The target is an anti-anti-sigma factor from Kineosporiaceae.

Target sequence: MRLEALPERRNGVRVLRAHGELDVTAAPAVLPGVPDLVADAAAVVLDLSALSFFDSAGVRLVDQLSRECTRSRAPFRVVAPPRTPSRRVLELVGLDALADDDLPAALRAVGGAVGSGGAGGA

Starting binder sequence: SEEREERARRLIRYVYKLKDFLEAMIEIRERRGKPITKEERREIIEILKELKKELEELIKEEKDPELRRFLEKALKIVIRLIKIIRRASQ

This is the structural model for those sequences.
Amino acid sequence: MRLEALPERRNGVRVLRAHGELDVTAAPAVLPGVPDLVADAAAVVLDLSALSFFDSAGVRLVDQLSRECTRSRAPFRVVAPPRTPSRRVLELVGLDALADDDLPAALRAVGGAVGSGGAGGA
Amino acid sequence: SEEREERARRLIRYVYKLKDFLEAMIEIRERRGKPITKEERREIIEILKELKKELEELIKEEKDPELRRFLEKALKIVIRLIKIIRRASQ
């Protein structure tokens, strides 16, 4: 499993795209770096749309990112398209309130929280 | 048989994955103020009871002492999970 940081957006929103399989063997390589991934971000979006497998390790990553973003007062959204395994798992564990259908929806959701001051008012 | 052994090993792996998932689910749901409901609890317990029955049947028929020991460990996990689920949100 690999997290790719997409090019930084003008308003400080950090988009992290997950690739491959997010399972128990991948989690130890990723979870220690979570605080650095969210540091200085105005908001964080985790995009699960390219993920091929999502289990309890993926759930713990989403939960840890959510908790870290809460600590840093950054809005956090997850892209998990409807009727995908990732979306169904988020629903089962009670994290579906964080989920948006696609990246544009997630960007609108966090943009409303950080962009209220208009252009240049970040 | 080889097919029975493969079924047993798949079931053991499934029990460990289910344990990790259920523990995460209960913890997260409670922390977010959305504890599992009585209906969800009943459904999970029914699944766990079916799993317990399958493990008991495999243990009874398994002649390999090492595989039987792994099945017994998995059975103990399932029994413990049933207790945990019954106590959730109480």

All structures and outcomes described here were computed rather than measured, so real binding may differ.

## Variant 1: E23D, R31L, R32Y

Three mutations changed the binder's first helix. In the starting design, E23 grazed target R60, R31 formed a salt bridge with target D63 while lying against the like-charged R67, and R32 rested on target L95.

The predicted effect was negative, and the starting design remained the running best. The variant could not be placed reliably on the target. Leucine cannot form the salt bridge, which may have mattered, but the mutations were not tested separately.

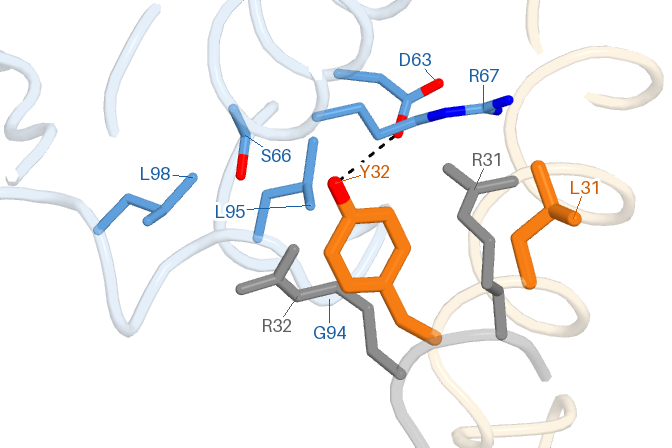
Binder mutations R32Y and R31L near target D63, S66, R67, G94, L95 and L98, with old side chains in gray, new ones in orange and target residues in blue. Here and below, any dashes link polar atoms that lie close in one sampled model; only those that persist from model to model count as bonds in the text.

## Variant 2: F21L

Binder F21, also on the first helix, lay against the hydrophobic target residues L92 and V93. Replacing it with leucine had a strongly positive predicted effect, and this variant became the running best.

L21 touched target S56 and L92, and binder R29 gained a hydrogen bond to the backbone of target E91. The smaller, still hydrophobic side chain probably fitted better than a rigid ring, letting the helix settle against the target.

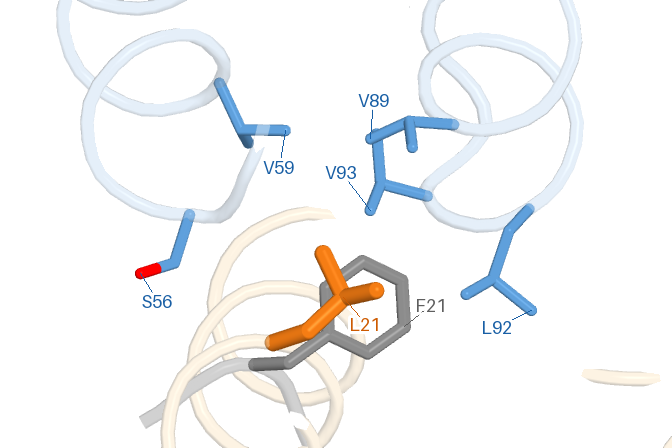
Binder mutation F21L among target S56, V59, V89, L92 and V93.

## Variant 3: D20T, L21T, R31H

Threonine replaced both binder D20, which brushed target S56, and L21, which sat against target S56 and L92. Histidine replaced binder R31, the partner of target D63.

Together they had a strongly negative predicted effect, and no dependable model of the complex emerged. Threonine offers less hydrophobic surface than leucine and suits helices less well, while a mostly neutral histidine is a poor salt-bridge partner. Any of these could have contributed.

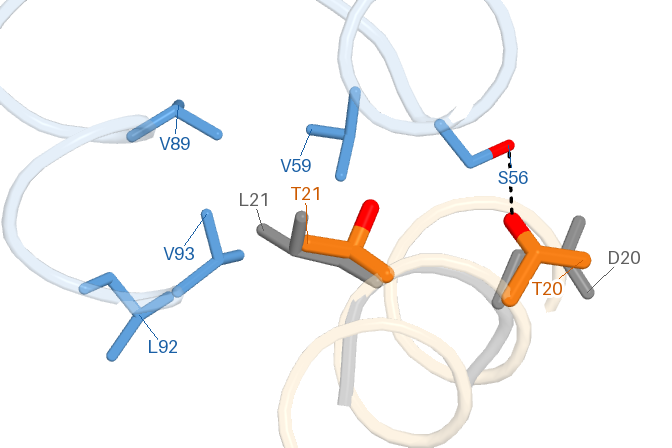
Binder mutations L21T and D20T with target S56, V59, V89, L92 and V93.

## Variant 4: M25R

Binder M25, which covered target L92 and V93, became arginine. The predicted effect was strongly negative, and the binder's position became uncertain. Holding a charge against these nonpolar side chains would probably strip it of water without supplying a compensating partner.

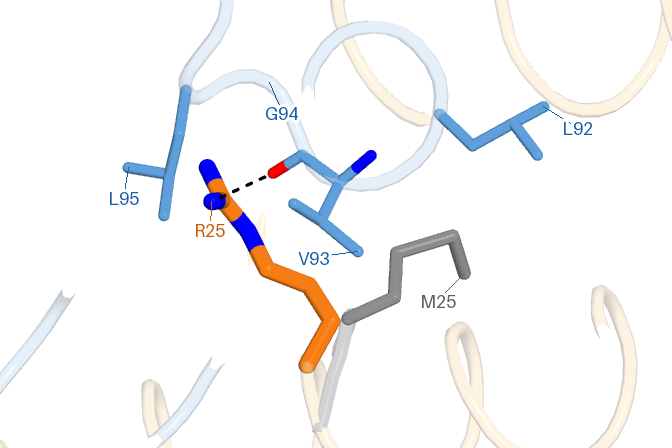
Binder mutation M25R beside target L92, V93, G94 and L95.

## Variant 5: D20E, L21Y, A24G

This variant lengthened binder D20, at the fringe of target S56, and put tyrosine in place of L21, which contacted target S56 and L92. It also removed the methyl group of binder A24, which just reached target V59 and R60.

The combination was strongly negative in its predicted effect and gave no trustworthy placement. Tyrosine restored a ring where leucine had outperformed phenylalanine, and glycine tends to loosen helices. Both are plausible causes, though neither was isolated.

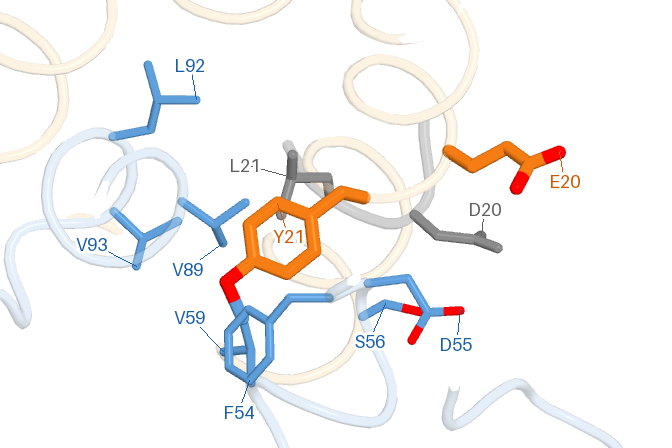
Binder mutations L21Y and D20E near target F54, D55, S56, V59, V89, L92 and V93.

## Variant 6: L21R

Arginine alone replaced binder L21, the residue against target S56 and L92. A strongly negative predicted effect followed, with no well-defined complex. Although target D55 was nearby, the site is largely lined by valine and leucine, which likely suit a compact nonpolar residue better than a long, charged one.

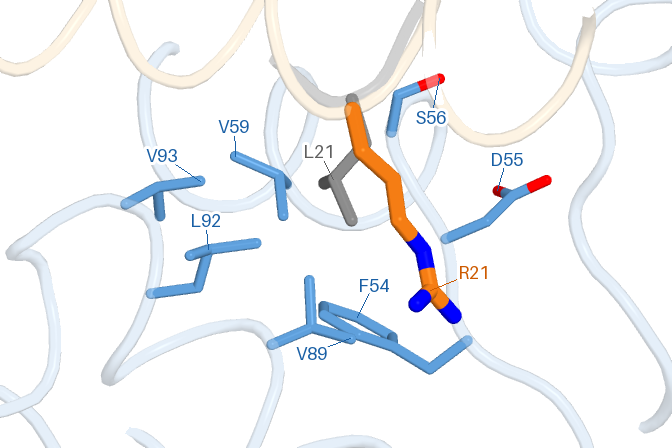
Binder mutation L21R with target F54, D55, S56, V59, V89, L92 and V93.

## Variant 7: R31K

Binder R31 paired with target D63 and lay along target R67. Changing it to lysine preserved the charge, and the predicted effect was negative.

K31 lost both the salt bridge and the packing, yet stayed near the positive charge of target R67. Arginine's longer reach and flat guanidinium group apparently supplied contacts that charge alone could not.

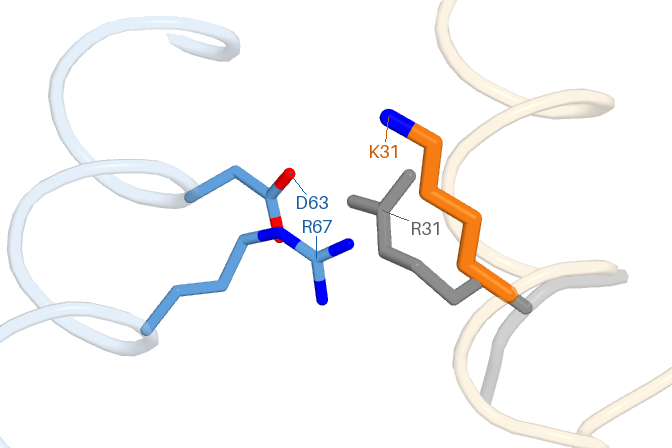
Binder mutation R31K beside target D63 and R67.

## Variant 8: E23Y, E46D, I85M

One mutation fell in each of three binder helices. E23 only skimmed target R60, while E46 and I85 had no consistent contact with the target.

The predicted effect was neutral, and the mutations were not carried forward. Y23 still only skimmed target R60, and D46 and M85 gained no lasting contacts. These positions seemed too peripheral for the substitutions to matter much.

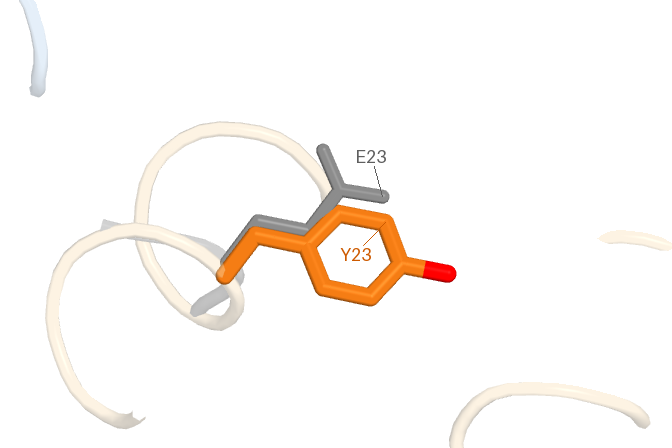
Binder mutation E23Y, with no target residue close enough to be drawn.

## Variant 9: R29Y

Tyrosine replaced binder R29, which hydrogen-bonded to the backbone of target E91 and L92 and leaned on V93 and G94. The predicted effect was large and negative.

Y29 touched target V93 and bonded to its backbone instead. Binder M25 also lost contact with target L92, and binder R32 with target L95. Arginine can donate hydrogen bonds to several carbonyls at a helix end. Tyrosine probably could not reproduce that arrangement and disturbed the neighboring packing.

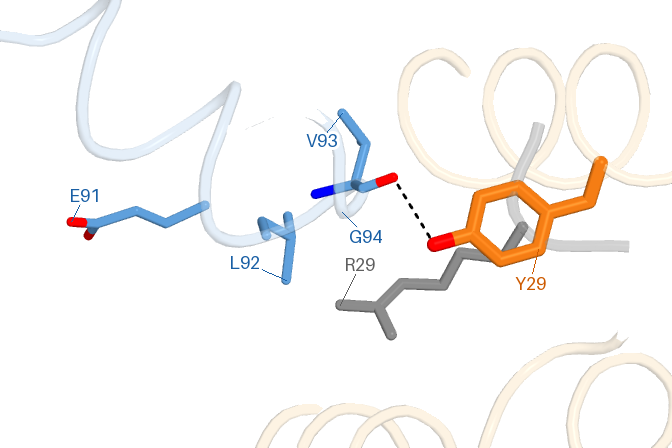
Binder mutation R29Y next to target E91, L92, V93 and G94.

## Variant 10: D20N, I28V, R29E

In the running best, binder D20 lightly touched target S56, I28 sat against target D63 and L95, and R29 bonded to the backbone of target E91 and L92.

Mutating all three had a strongly negative predicted effect and left the binding geometry unresolved. Glutamate cannot donate arginine's hydrogen bonds, making R29E a likely contributor, though the shorter valine or D20N may also have played a part.

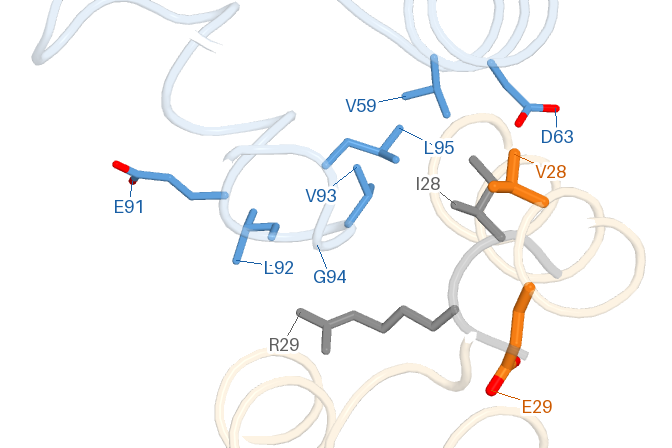
Binder mutations I28V and R29E near target V59, D63 and E91 through L95.

## Variant 11: I28L

Binder I28, in contact with target D63 and L95, was exchanged for its isomer leucine. The predicted effect was negative.

L28 kept target D63 but traded L95 for V93. Binder L21 gained contact with target V89, while binder E27 lost its salt bridge to target R60. The different branching may have shifted the helix, suggesting that shape mattered here as well as hydrophobicity.

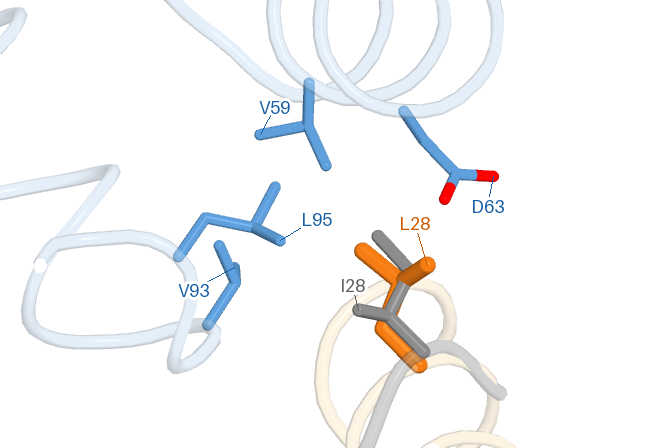
Binder mutation I28L among target V59, D63, V93 and L95.

## Variant 12: K17Y

Binder K17, on the first helix, rested against target F53 in a loop. With tyrosine there, the predicted effect was positive, and K17Y joined F21L in the running best.

Y17 contacted target F53 and D55 and hydrogen-bonded to the backbone of F54. Binder L21 also reached target V89, and binder I44 reached target L92. Tyrosine probably suited this loop by combining a broad packing surface with a hydroxyl for exposed backbone.

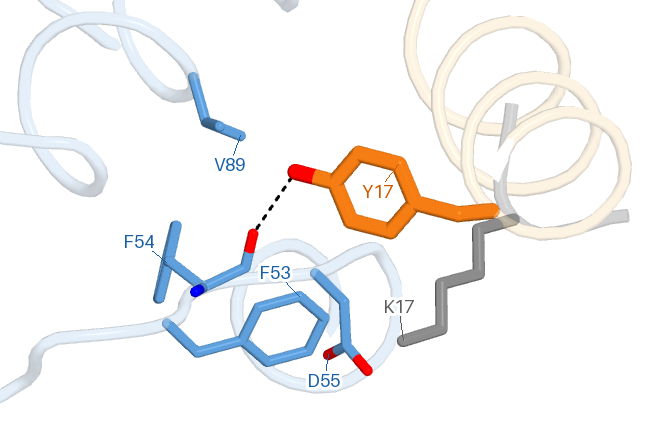
Binder mutation K17Y with target F53, F54, D55 and V89.

## Variant 13: D20G, A24M, K34I

Binder D20 grazed target S56, A24 made only glancing contact with target S56, V59 and R60, and the binder's loop residue K34 had no regular partner. The three mutations had a positive predicted effect, and all entered the running best.

M24 now packed against target S56, V59 and R60, I34 met target G94, and G20 remained marginal. Contact with target V93 was gained by binder I28 and lost by R29. Salt bridges from binder E27 to target R60 and from binder R32 to target D63 disappeared, and E27 sat near the like-charged D63. The added nonpolar packing may have outweighed these costs, but no single mutation can be credited.

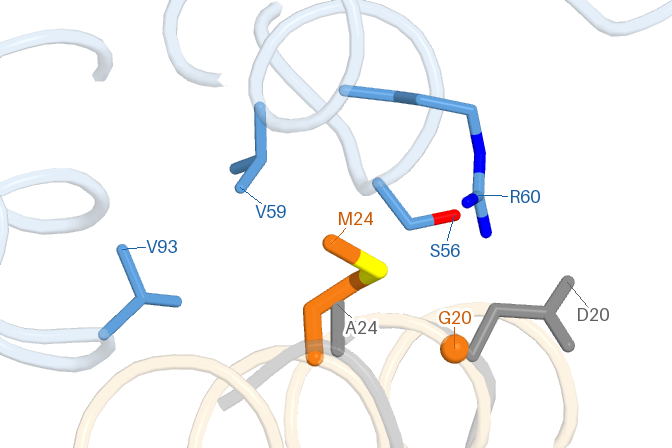
Binder mutations A24M and D20G near target S56, V59, R60 and V93.

## Variant 14: G20D, L21F, M24A

Three binder positions reverted to their starting residues. G20 had brushed target S56, L21 had contacted target D55, S56, V89 and L92, and M24 had covered target S56, V59 and R60.

The predicted effect was strongly negative. F21 kept leucine's other contacts but missed target L92, A24 made no stable contact, and D20 only grazed target V24 and S56. Lost packing at binder positions 21 and 24 was the likely cause, consistent with the earlier results.

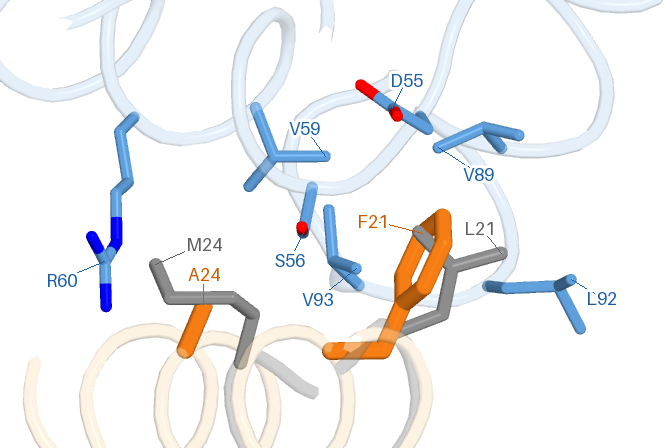
Binder mutations L21F and M24A with target D55, S56, V59, R60, V89, L92 and V93.

## Variant 15: M24F, R31K, I34S

These mutations replaced binder M24, lying across target S56, V59 and R60; binder R31, paired with target D63; and binder I34, touching target G94.

Their joint predicted effect was strongly negative, and the complex could not be modelled with confidence. R31K had already been unfavorable alone. A rigid ring at position 24 and a small polar residue at 34 may have added to the damage.

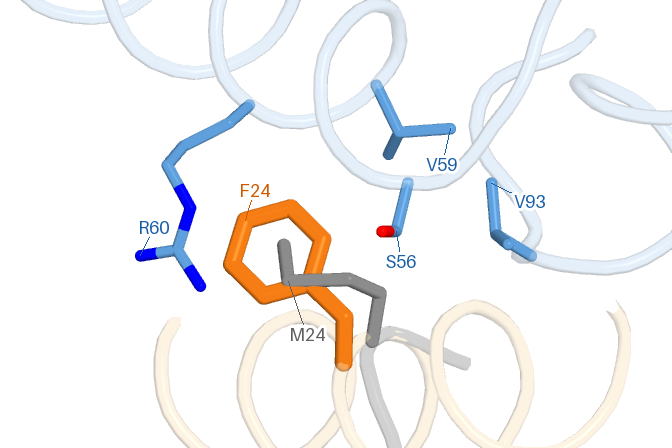
Binder mutation M24F beside target S56, V59, R60 and V93.

## Variant 16: I28K

Lysine replaced binder I28, which nestled against target D63, V93 and L95. This produced a strongly negative predicted effect, with no reliable placement of the binder. Any attraction to target D63 probably failed to offset putting a charge against the nonpolar V93 and L95.

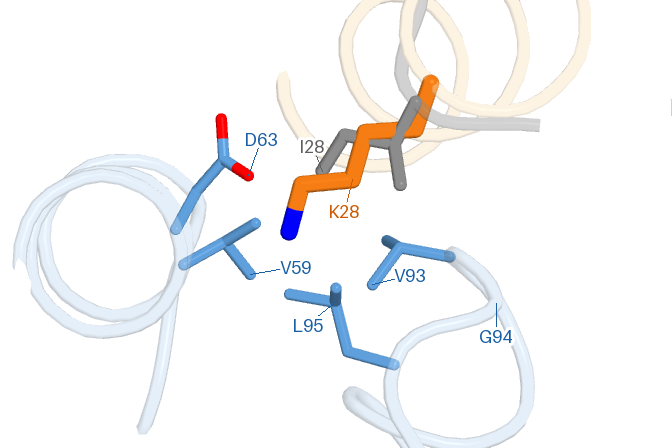
Binder mutation I28K, laid onto the earlier design's pose, with target V59, D63, V93, G94 and L95.

## The final design and what the predictions favor

The best design was variant 13, carrying K17Y, D20G, F21L, A24M and K34I. It was predicted to be far better than the start, and its interface was modelled with confidence.

Final binder sequence: SEEREERARRLIRYVYYLKGLLEMMIEIRERRGIPITKEERREIIEILKELKKELEELIKEEKDPELRRFLEKALKIVIRLIKIIRRASQ

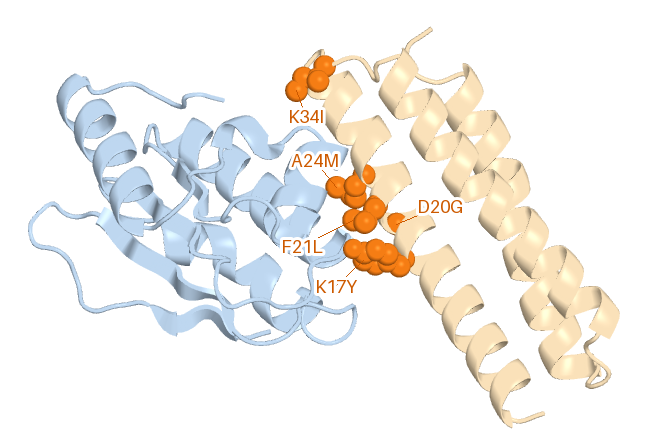
The whole final complex, with the target in pale blue, the binder in pale orange and side chains that differ from the start as orange spheres.

The predictions favored a first helix presenting a nonpolar face to target V59, V89, L92, V93 and L95. On the binder, that meant leucine at 21, methionine at 25 and isoleucine at 28. Methionine at 24 and isoleucine at 34 extended the packing, although their benefit was seen only together and alongside D20G.

Around this core, the models preferred specific polar partners: binder Y17 for the target's F53 to D55 loop, binder R29 for the backbone of target E91 and L92, and binder R31 for target D63. Binder R32 added packing against target L95.

The predictions argued against positive charges at binder positions 21, 25 and 28, aromatic rings at 21, and giving up the arginine at 29. Even the conservative I28L and R31K were unfavorable, whereas changing the peripheral positions 23, 46 and 85 together made little predicted difference.